User: A leucine in one of the target's helices, ringed by nanobody side chains, marks this site. The target is a bacterial PIN domain-containing protein.

Target sequence: MSALYMLDTNISSYIIKGNILSVRKKLLTLPPSQICISSITEAELLYGLEKRPDIKGLKIVISEFLLRSNILPWDEEAAKHYAEIRASLEKKGKTLGNMDMLIAAHALSVQATLVTNDRAFQQLKHLKTENWASHSSAT

Starting nanobody: EVQLVESGGGLVQAGGSLRLSCAASGSTSSIILRGWYRQAPGKQRVVVASILSDGTTYYSNSVKGRFTISRDNAKNTVYLQMNSLKPEDTAVYYCWLYTRGLLSWWGQGTQVTVSS

The predicted pose of the binder on its target:
């Protein structure tokens, strides 16, 4: 089974803005087939575009990113993981944003490592995470 | 739009050498990384070698010391010199590149077959 990396929305936005220094060394080892995003991230990026149609060039860079990205559809397997995540967090009195739970569930359902700079995802014990934006660890 | 054309593959006996080339054409002005990955029958795709625009290189452990990645920026071409070839190097070799914004492009692949 190939190592698959799913970028969350914040990391995707970071990359779209051209700030790739923190991720460059990781990219040396990852062909495009091992990098994906959820359709939930696609939705969030498209929402960002609808919110700010006035930003020059934003439509172009988001459209190019989405065109060239491996976008995985959110489906019924993700739904099973979502239900488990949400119920588990509620039992523990813990919180995670609604869209973040959807993305985390998607990463679990496709057995991907979630690429995120948000430590809140570490609450999910079965979810592998990596922070490509953190460069205290970028040796 | 970028197009990538690989060449240089073929059949070679173990211990031999091949040099792969990957010429890029089109909108190549923001290349940040170029590389080679390979896929053997029934196996996953794995990176073999890659090079950042700043010259930083990566080699997988299975090819380190035997393969050398290099580039000619004037020709928008990346090379893979493969020495001391082994039967386990048999695969389809694909070049790829990333441009600004993590846009990715890859070629159609070139077959390398190493006979024992």
């Amino acid at each position: 089974m190939s190592a698959l990396y799913m970028l969350d929305t914040n990391i995707s936005s970071y990359i779209i803005k051209g700030n790739i220094l923190s991720v460059r060394k990781k990219l040396l080892t990852l062909p495009p087939s091992q990098i994906c995003i959820s359709s939930i991230t696609e939705a969030e990026l498209l929402y960002g575009l609808e919110k700010r149609p006035d930003i020059k060039g934003l439509k172009i860079v988001i459209s190019e990113f989405l065109l060239r990205s491996n976008i995985l559809p959110w489906d019924e397997e993700a739904a099973k993981h979502y239900a488990e995540i949400r119920a588990s967090l509620e039992k523990k009195g813990k919180t995670l944003g609604n869209m973040d739970m959807l993305i985390a569930a998607h990463a679990l359902s496709v057995q991907a490592t979630l690429v995120t700079n948000d430590r809140a995802f570490q609450q999910l014990k079965h979810l592998k995470t990596e922070n490509w934006a953190s460069h205290s660890s970028a040796t | 739009e970028v197009q990538l054309v690989e060449s240089g593959g073929g059949l070679v006996q173990a211990g031999g050498s091949l040099r792969l080339s990957c010429a890029a054409s089109g909108s190549t002005s923001s290349i940040i990384l170029r590389g080679w990955y390979r896929q053997a029958p029934g196996k996953q795709r794995v990176v073999v070698a890659s090079i950042l625009s700043d010259g930083t290189t990566y080699y997988s452990n299975s090819v380190k010391g035997r393969f050398t990645i290099s580039r000619d920026n004037a020709k928008n071409t990346v090379y893979l010199q493969m020495n001391s070839l082994k039967p386990e190097d048999t695969a389809v070799y694909y070049c790829w590149l990333y441009t600004r914004g993590l846009l990715s492009w890859w070629g159609q692949g070139t077959q390398v077959t190493v006979s024992s």

Numbering runs sequentially along each chain, not by an antibody scheme. How do they meet?

Model: All structures and outcomes here are computed predictions, not measurements. That leucine, the target's Leu28, lies against CDR1 and CDR2. The nanobody's framework covers the target's Pro31 and Pro32, and CDR3 reaches its Glu64, Phe65 and Arg68. Each candidate is compared with the incumbent, the best design so far.

User: Take leucine 33 to phenylalanine in CDR1 with isoleucine 51 to leucine in CDR2. Leu33 rests on the target's Leu27 and Leu28, and Ile51 grazes Leu28. Is this predicted to strengthen or weaken binding?

Model: Predicted to weaken it greatly, with no reliable binding pose. A ring may be too bulky against those leucines, but either mutation could be responsible.

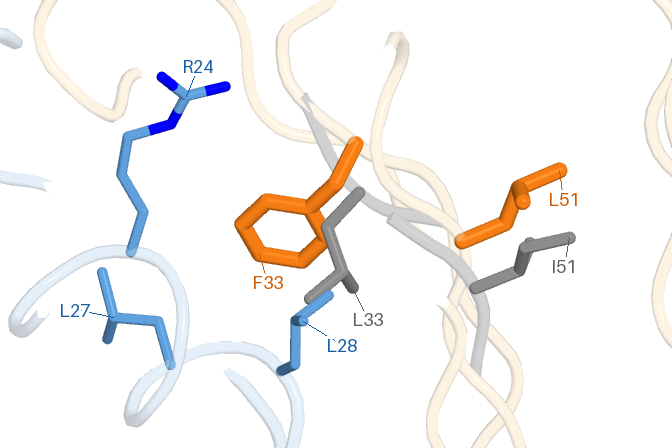
Leucine 33 to phenylalanine and isoleucine 51 to leucine near the target's Arg24, Leu27 and Leu28, with old side chains gray, new ones orange and target residues blue. In every panel, a dashed line is a polar contact in that particular model; the text counts only contacts that most of the models share.

User: In CDR1, Ile32 touches the target's Ile20. Is the effect of isoleucine 32 to phenylalanine on affinity positive, negative or null?

Model: Positive, as predicted, and this becomes the incumbent. Phe32 keeps Ile20 and also reaches the target's Arg24 and Leu27. The longer, flat side chain probably covers more nonpolar surface, including the arginine's hydrocarbon stem.

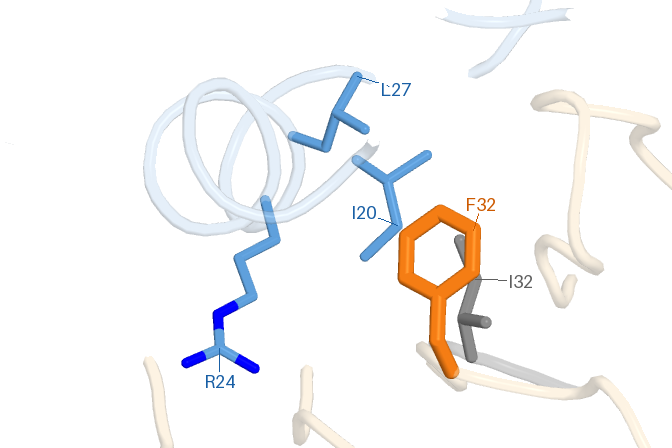
Isoleucine 32 to phenylalanine, with the target's Ile20, Arg24 and Leu27.

User: Does phenylalanine 32 to tryptophan, with threonine 56 to serine in CDR2, make it stick better? Phe32 has the contacts just described, and Thr56 skims the target's Leu28.

Model: No, predicted binding is much worse. Trp32 keeps Arg24 and Leu27 but loses Ile20, and Ser56 makes no lasting contact. In CDR3, Arg100 gains a salt bridge to the target's Glu64 and Leu102 meets Phe65, but Trp96 leaves Pro31, and Tyr98 loses Leu27 and its hydrogen bond to the Leu30 backbone. The larger ring may shift the fit, though its role is not isolated.

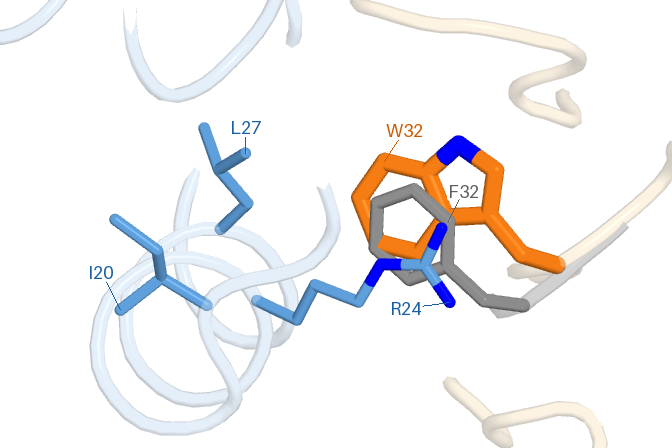
Phenylalanine 32 to tryptophan, with the target's Ile20, Arg24 and Leu27.

User: In CDR3, Arg100 brushes the target's Gly18, and Leu102 sits on Ile15 and Leu27. Would arginine 100 to lysine with leucine 102 to glycine strengthen or weaken binding?

Model: Predicted to strengthen it, so both are carried forward. Lys100 has no stable contact, and Gly102 only skirts the target's Ile15, Ile16 and Phe65. In the framework, Tyr37 gains the target's Pro32, while Arg45 meets Pro31 and makes a backbone hydrogen bond with Gln34. Phe32 loses Ile20, Trp96 loses Pro31, and Tyr98 loses its bond to Leu30. A less bulky loop may let the framework settle closer, but neither mutation can take the credit alone.

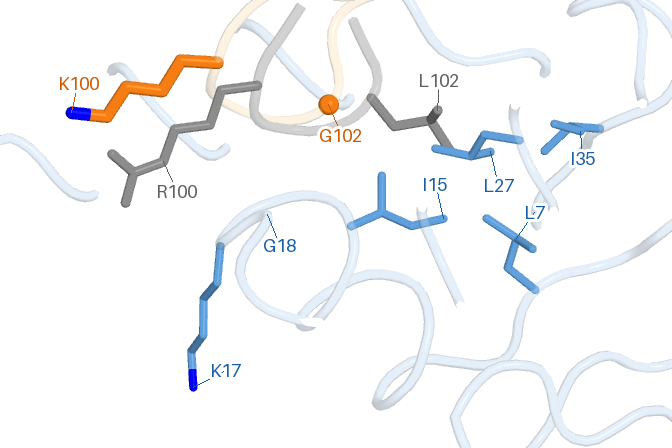
Leucine 102 to glycine and arginine 100 to lysine, near the target's Ile15, Gly18 and Leu27.

User: What is the effect on affinity of serine 53 to asparagine in CDR2 with leucine 103 to arginine in CDR3? Ser53 hardly reaches the target's Arg24, and Leu103 nestles against Glu64, Phe65 and Arg68.

Model: Strongly negative in the prediction, with no trustworthy pose. Arginine would bring positive charge beside the target's Arg68, a plausible cause, although Asn53 may contribute.

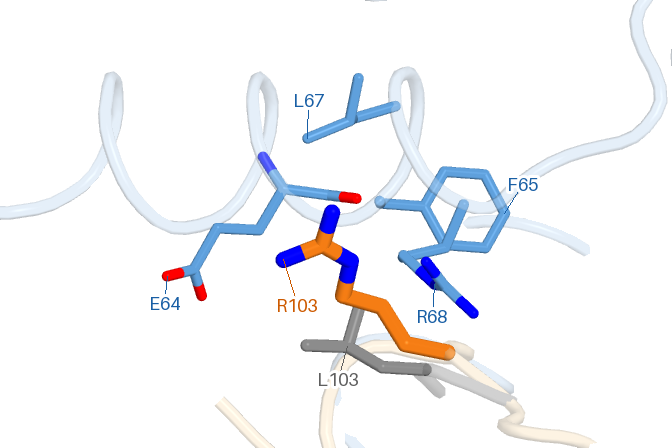
Leucine 103 to arginine, laid onto the incumbent's pose by the target's Glu64, Phe65 and Arg68.

User: Phe32 now lies on the target's Arg24 and Leu27, and Leu33 on Leu27 and Leu28. Does phenylalanine 32 to proline with leucine 33 to phenylalanine improve binding?

Model: No, it is predicted to be far worse, and no convincing complex forms. Proline removes the aromatic ring and constrains the CDR1 backbone. Phe33 has now appeared in two such losses, though never alone.

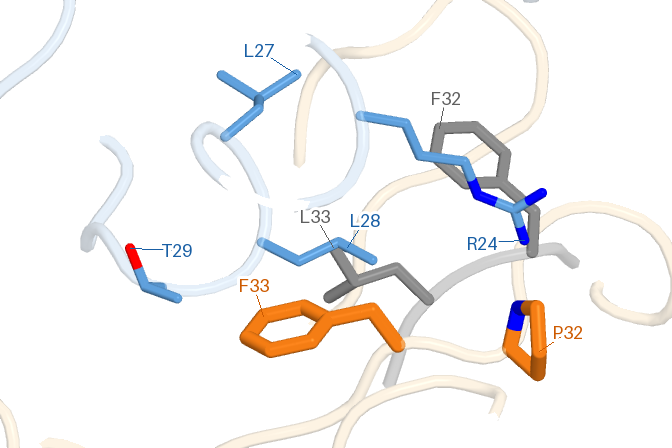
Leucine 33 to phenylalanine and phenylalanine 32 to proline, near the target's Arg24, Leu27 and Leu28.

User: Consider leucine 103 to lysine by itself, replacing the side chain against the target's Glu64, Phe65 and Arg68. Stronger or weaker?

Model: Predicted to be much weaker, without a dependable pose, and here one mutation accounts for it. Although the target's Glu64 offers an opposite charge, this spot seems to suit a nonpolar group against Phe65 and the stems of its charged neighbours. That also fits the arginine result.

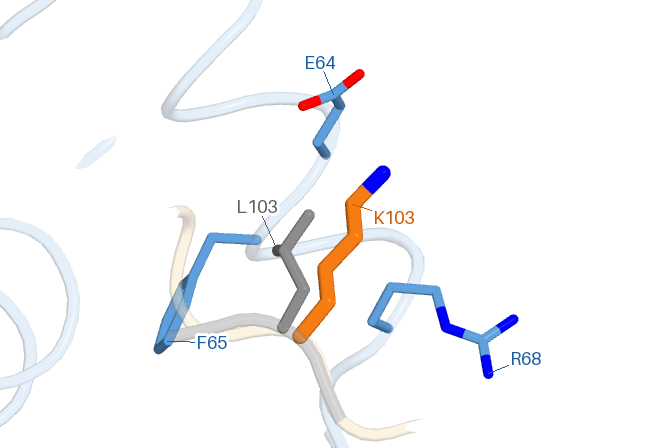
Leucine 103 to lysine, placed on the incumbent's pose beside the target's Glu64, Phe65 and Arg68.

User: In CDR2, Tyr58 covers the target's Leu28 and Thr29, while Leu103 holds its usual patch. Is tyrosine 58 to tryptophan with leucine 103 to tyrosine positive, negative or null?

Model: Negative by a wide predicted margin, and the pose is uncertain. Both mutations enlarge side chains already touching the target, so crowding at either place is possible.

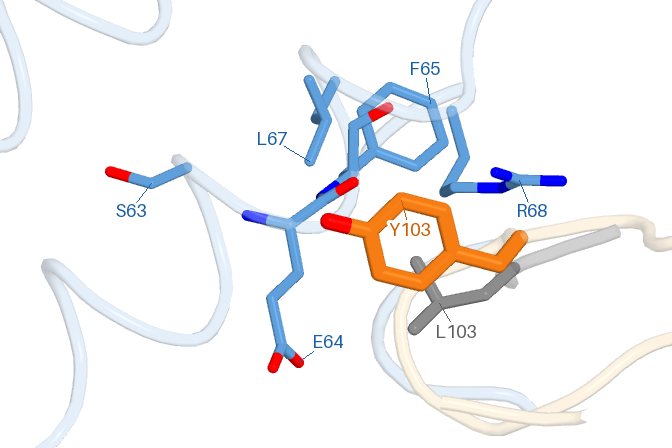
Leucine 103 to tyrosine, overlaid on the incumbent's pose near the target's Glu64, Phe65 and Arg68.

User: Does aspartate 54 to glutamate in CDR2 with tyrosine 98 to arginine in CDR3 help it stick? Asp54, originally salt-bridged to the target's Arg24, now just grazes Leu21. Tyr98 leans on Leu27.

Model: No, modelled binding is far worse, with no credible pose. Replacing a ring with a charge against the target's Leu27 seems the likelier cause, but the two are not separated.

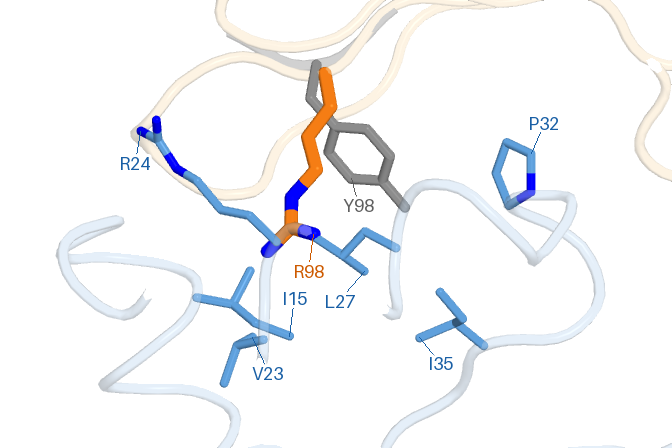
Tyrosine 98 to arginine, set on the incumbent's pose near the target's Ile15, Arg24, Leu27 and Pro32.

User: Would phenylalanine 32 to tryptophan with glycine 101 to glutamate strengthen or weaken binding? Phe32 contacts the target's Arg24 and Leu27, and Gly101 in CDR3 lightly touches Ile15, Ile16 and Phe65.

Model: Predicted to weaken it sharply, leaving no settled pose. Glutamate would put a charge by a greasy patch, and Trp32 again appears in a poor candidate. Either could explain it.

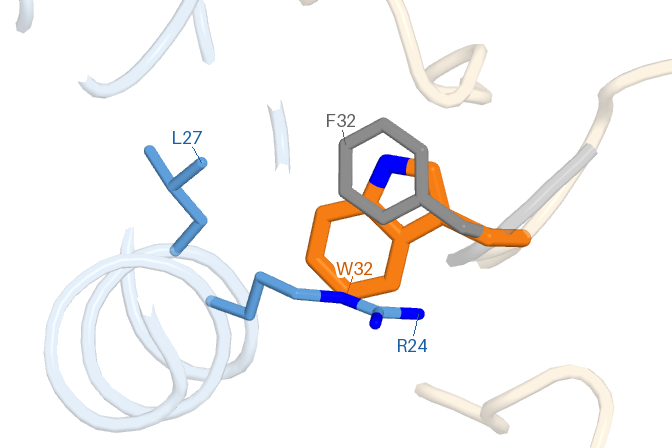
Phenylalanine 32 to tryptophan, with the target's Arg24 and Leu27.

User: Ile51 grazes the target's Leu28. Ser104 in CDR3 touches Pro32 and hydrogen-bonds to Arg68 through its backbone. What is the effect of isoleucine 51 to serine with serine 104 to alanine?

Model: Positive for predicted affinity, and the pair joins the incumbent. Ser51 still only grazes Leu28. Ala104 loses Pro32 but keeps the backbone bond, which needs no hydroxyl. These contacts do not explain the gain or show which mutation supplies it.

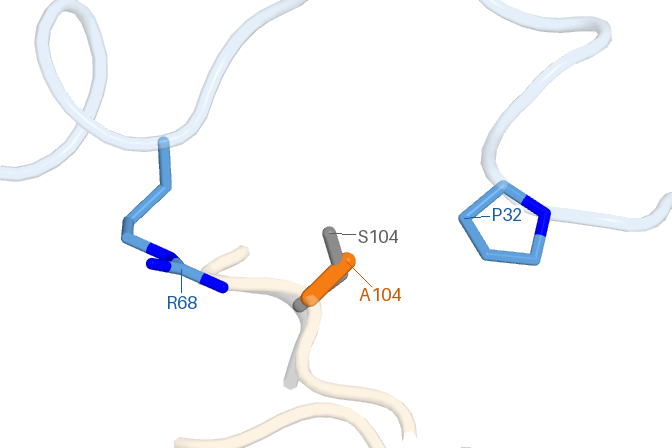
Serine 104 to alanine, with the target's Pro32 and Arg68.

User: Thr56 now rests on the target's Lys25, and Leu103 on Glu64, Phe65 and Arg68. Does threonine 56 to tyrosine with leucine 103 to tyrosine bind better?

Model: No, predicted binding is worse, though a pose holds. Tyr56 keeps Lys25 and adds Leu28. Tyr103 retains the leucine's partners and hydrogen-bonds to the backbone of the target's Val61. The added contacts do not account for the decline; perhaps the rings fit less comfortably.

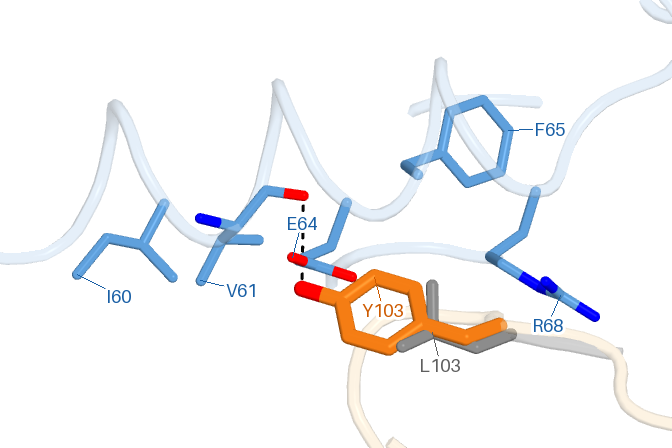
Leucine 103 to tyrosine, with the target's Val61, Glu64, Phe65 and Arg68.

User: Pair glycine 101 to histidine with leucine 103 to tyrosine. Gly101 skims the target's Ile15, Ile16 and Phe65, and Leu103 is as before. Is binding strengthened or weakened?

Model: Predicted to be weakened. His101 touches the target's Ile16 and Val61 and hydrogen-bonds to the Ile16 backbone, while Tyr103 repeats its contacts. Again, extra bonds bring no advantage. Tyr103 is a shared suspect, but losing glycine's flexibility could also matter.

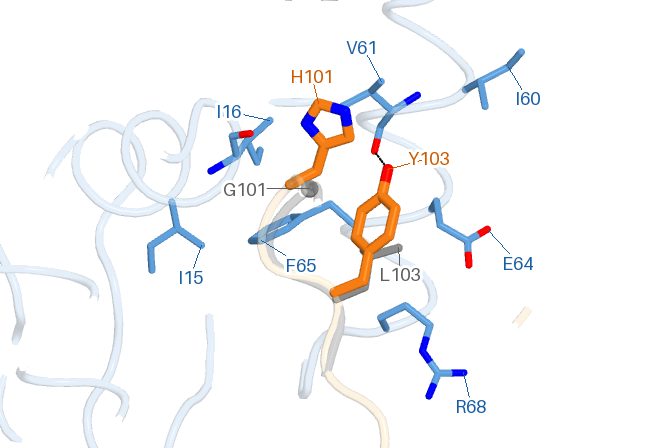
Leucine 103 to tyrosine and glycine 101 to histidine, near the target's Ile16, Val61, Phe65 and Arg68.

User: In CDR2, Leu52 lies against the target's Arg24 and Leu28, and Leu103 against Glu64, Phe65 and Arg68. Is leucine 52 to tryptophan with leucine 103 to tryptophan positive, negative or null?

Model: Heavily negative in the model, with no reliable pose. Tryptophan is probably too large for one or both of the spaces these leucines fill.

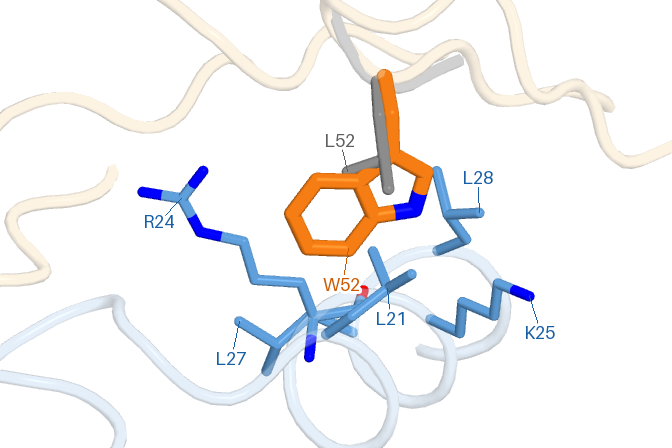
Leucine 52 to tryptophan, laid onto the incumbent's pose by the target's Arg24, Lys25 and Leu28.

User: Ala104 bonds through its backbone to the target's Arg68, and Trp105 in CDR3 lies against that arginine. Does alanine 104 to aspartate with tryptophan 105 to glutamate make it stick better?

Model: No, predicted binding is much worse, and the pose is unresolved. Acids might seem natural partners for arginine, but they are costly to bury, and this pair removes a ring that can lie along it. Their separate effects are unknown.

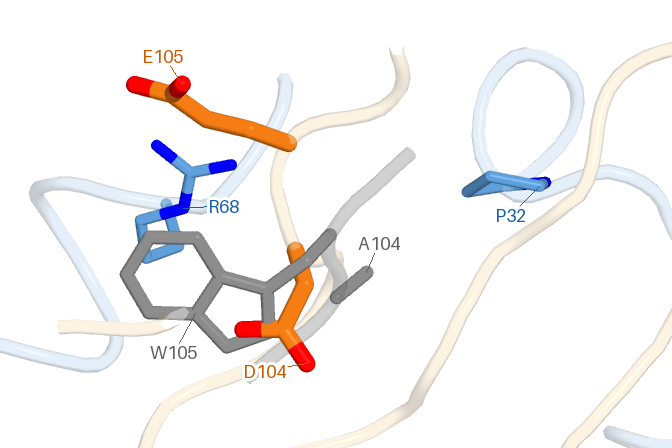
Alanine 104 to aspartate and tryptophan 105 to glutamate, placed on the incumbent's pose near the target's Pro32 and Arg68.

User: Which design is best overall?

Model: The incumbent carrying isoleucine 32 to phenylalanine, isoleucine 51 to serine, arginine 100 to lysine, leucine 102 to glycine and serine 104 to alanine. It is predicted to bind far better than the start, with a confidently modelled interface.

Final sequence: EVQLVESGGGLVQAGGSLRLSCAASGSTSSIFLRGWYRQAPGKQRVVVASSLSDGTTYYSNSVKGRFTISRDNAKNTVYLQMNSLKPEDTAVYYCWLYTKGGLAWWGQGTQVTVSS

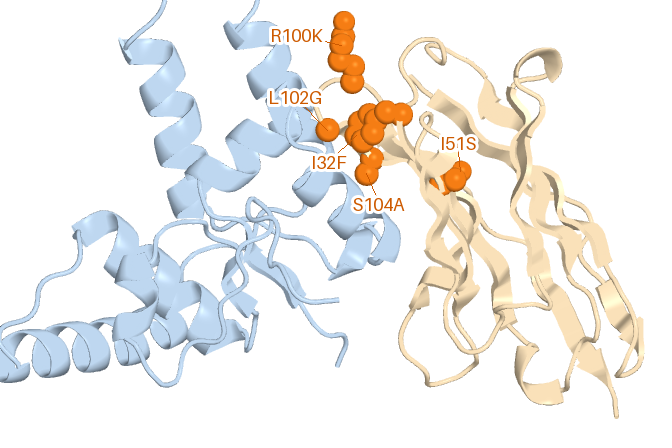
The whole final complex, with the target pale blue, the nanobody pale orange and side chains that differ from the start as orange spheres.

User: What does this target want from a binder?

Model: The predictions favor mostly nonpolar side chains of closely matched size. On the target's Arg24, Leu27 and Leu28, they favor the binder's Phe32, Leu33, Leu52, Tyr58 and Tyr98, with Ser50 bonding to the Leu28 backbone. Phe32 is the only gain traced to one mutation.

The binder's Tyr37, Arg45, Val47, Trp96 and Trp106 cover the target's Pro31 and Pro32, although none is varied here. At the target's Glu64, Phe65 and Arg68, the predictions favor the binder's Leu103, with Trp105 and the Ala104 backbone engaging the arginine. Small residues at binder positions 51, 102 and 104 accompany gains, each as half of a pair.

The clearest thing to avoid is lysine at binder position 103. With less certainty, since the mutations come in pairs, the predictions disfavor arginine or aromatic rings there, tryptophan or proline at 32, larger side chains at 33, 52 and 58, and new charges at 98, 101, 104 and 105. Extra contacts alone do not ensure better predicted binding.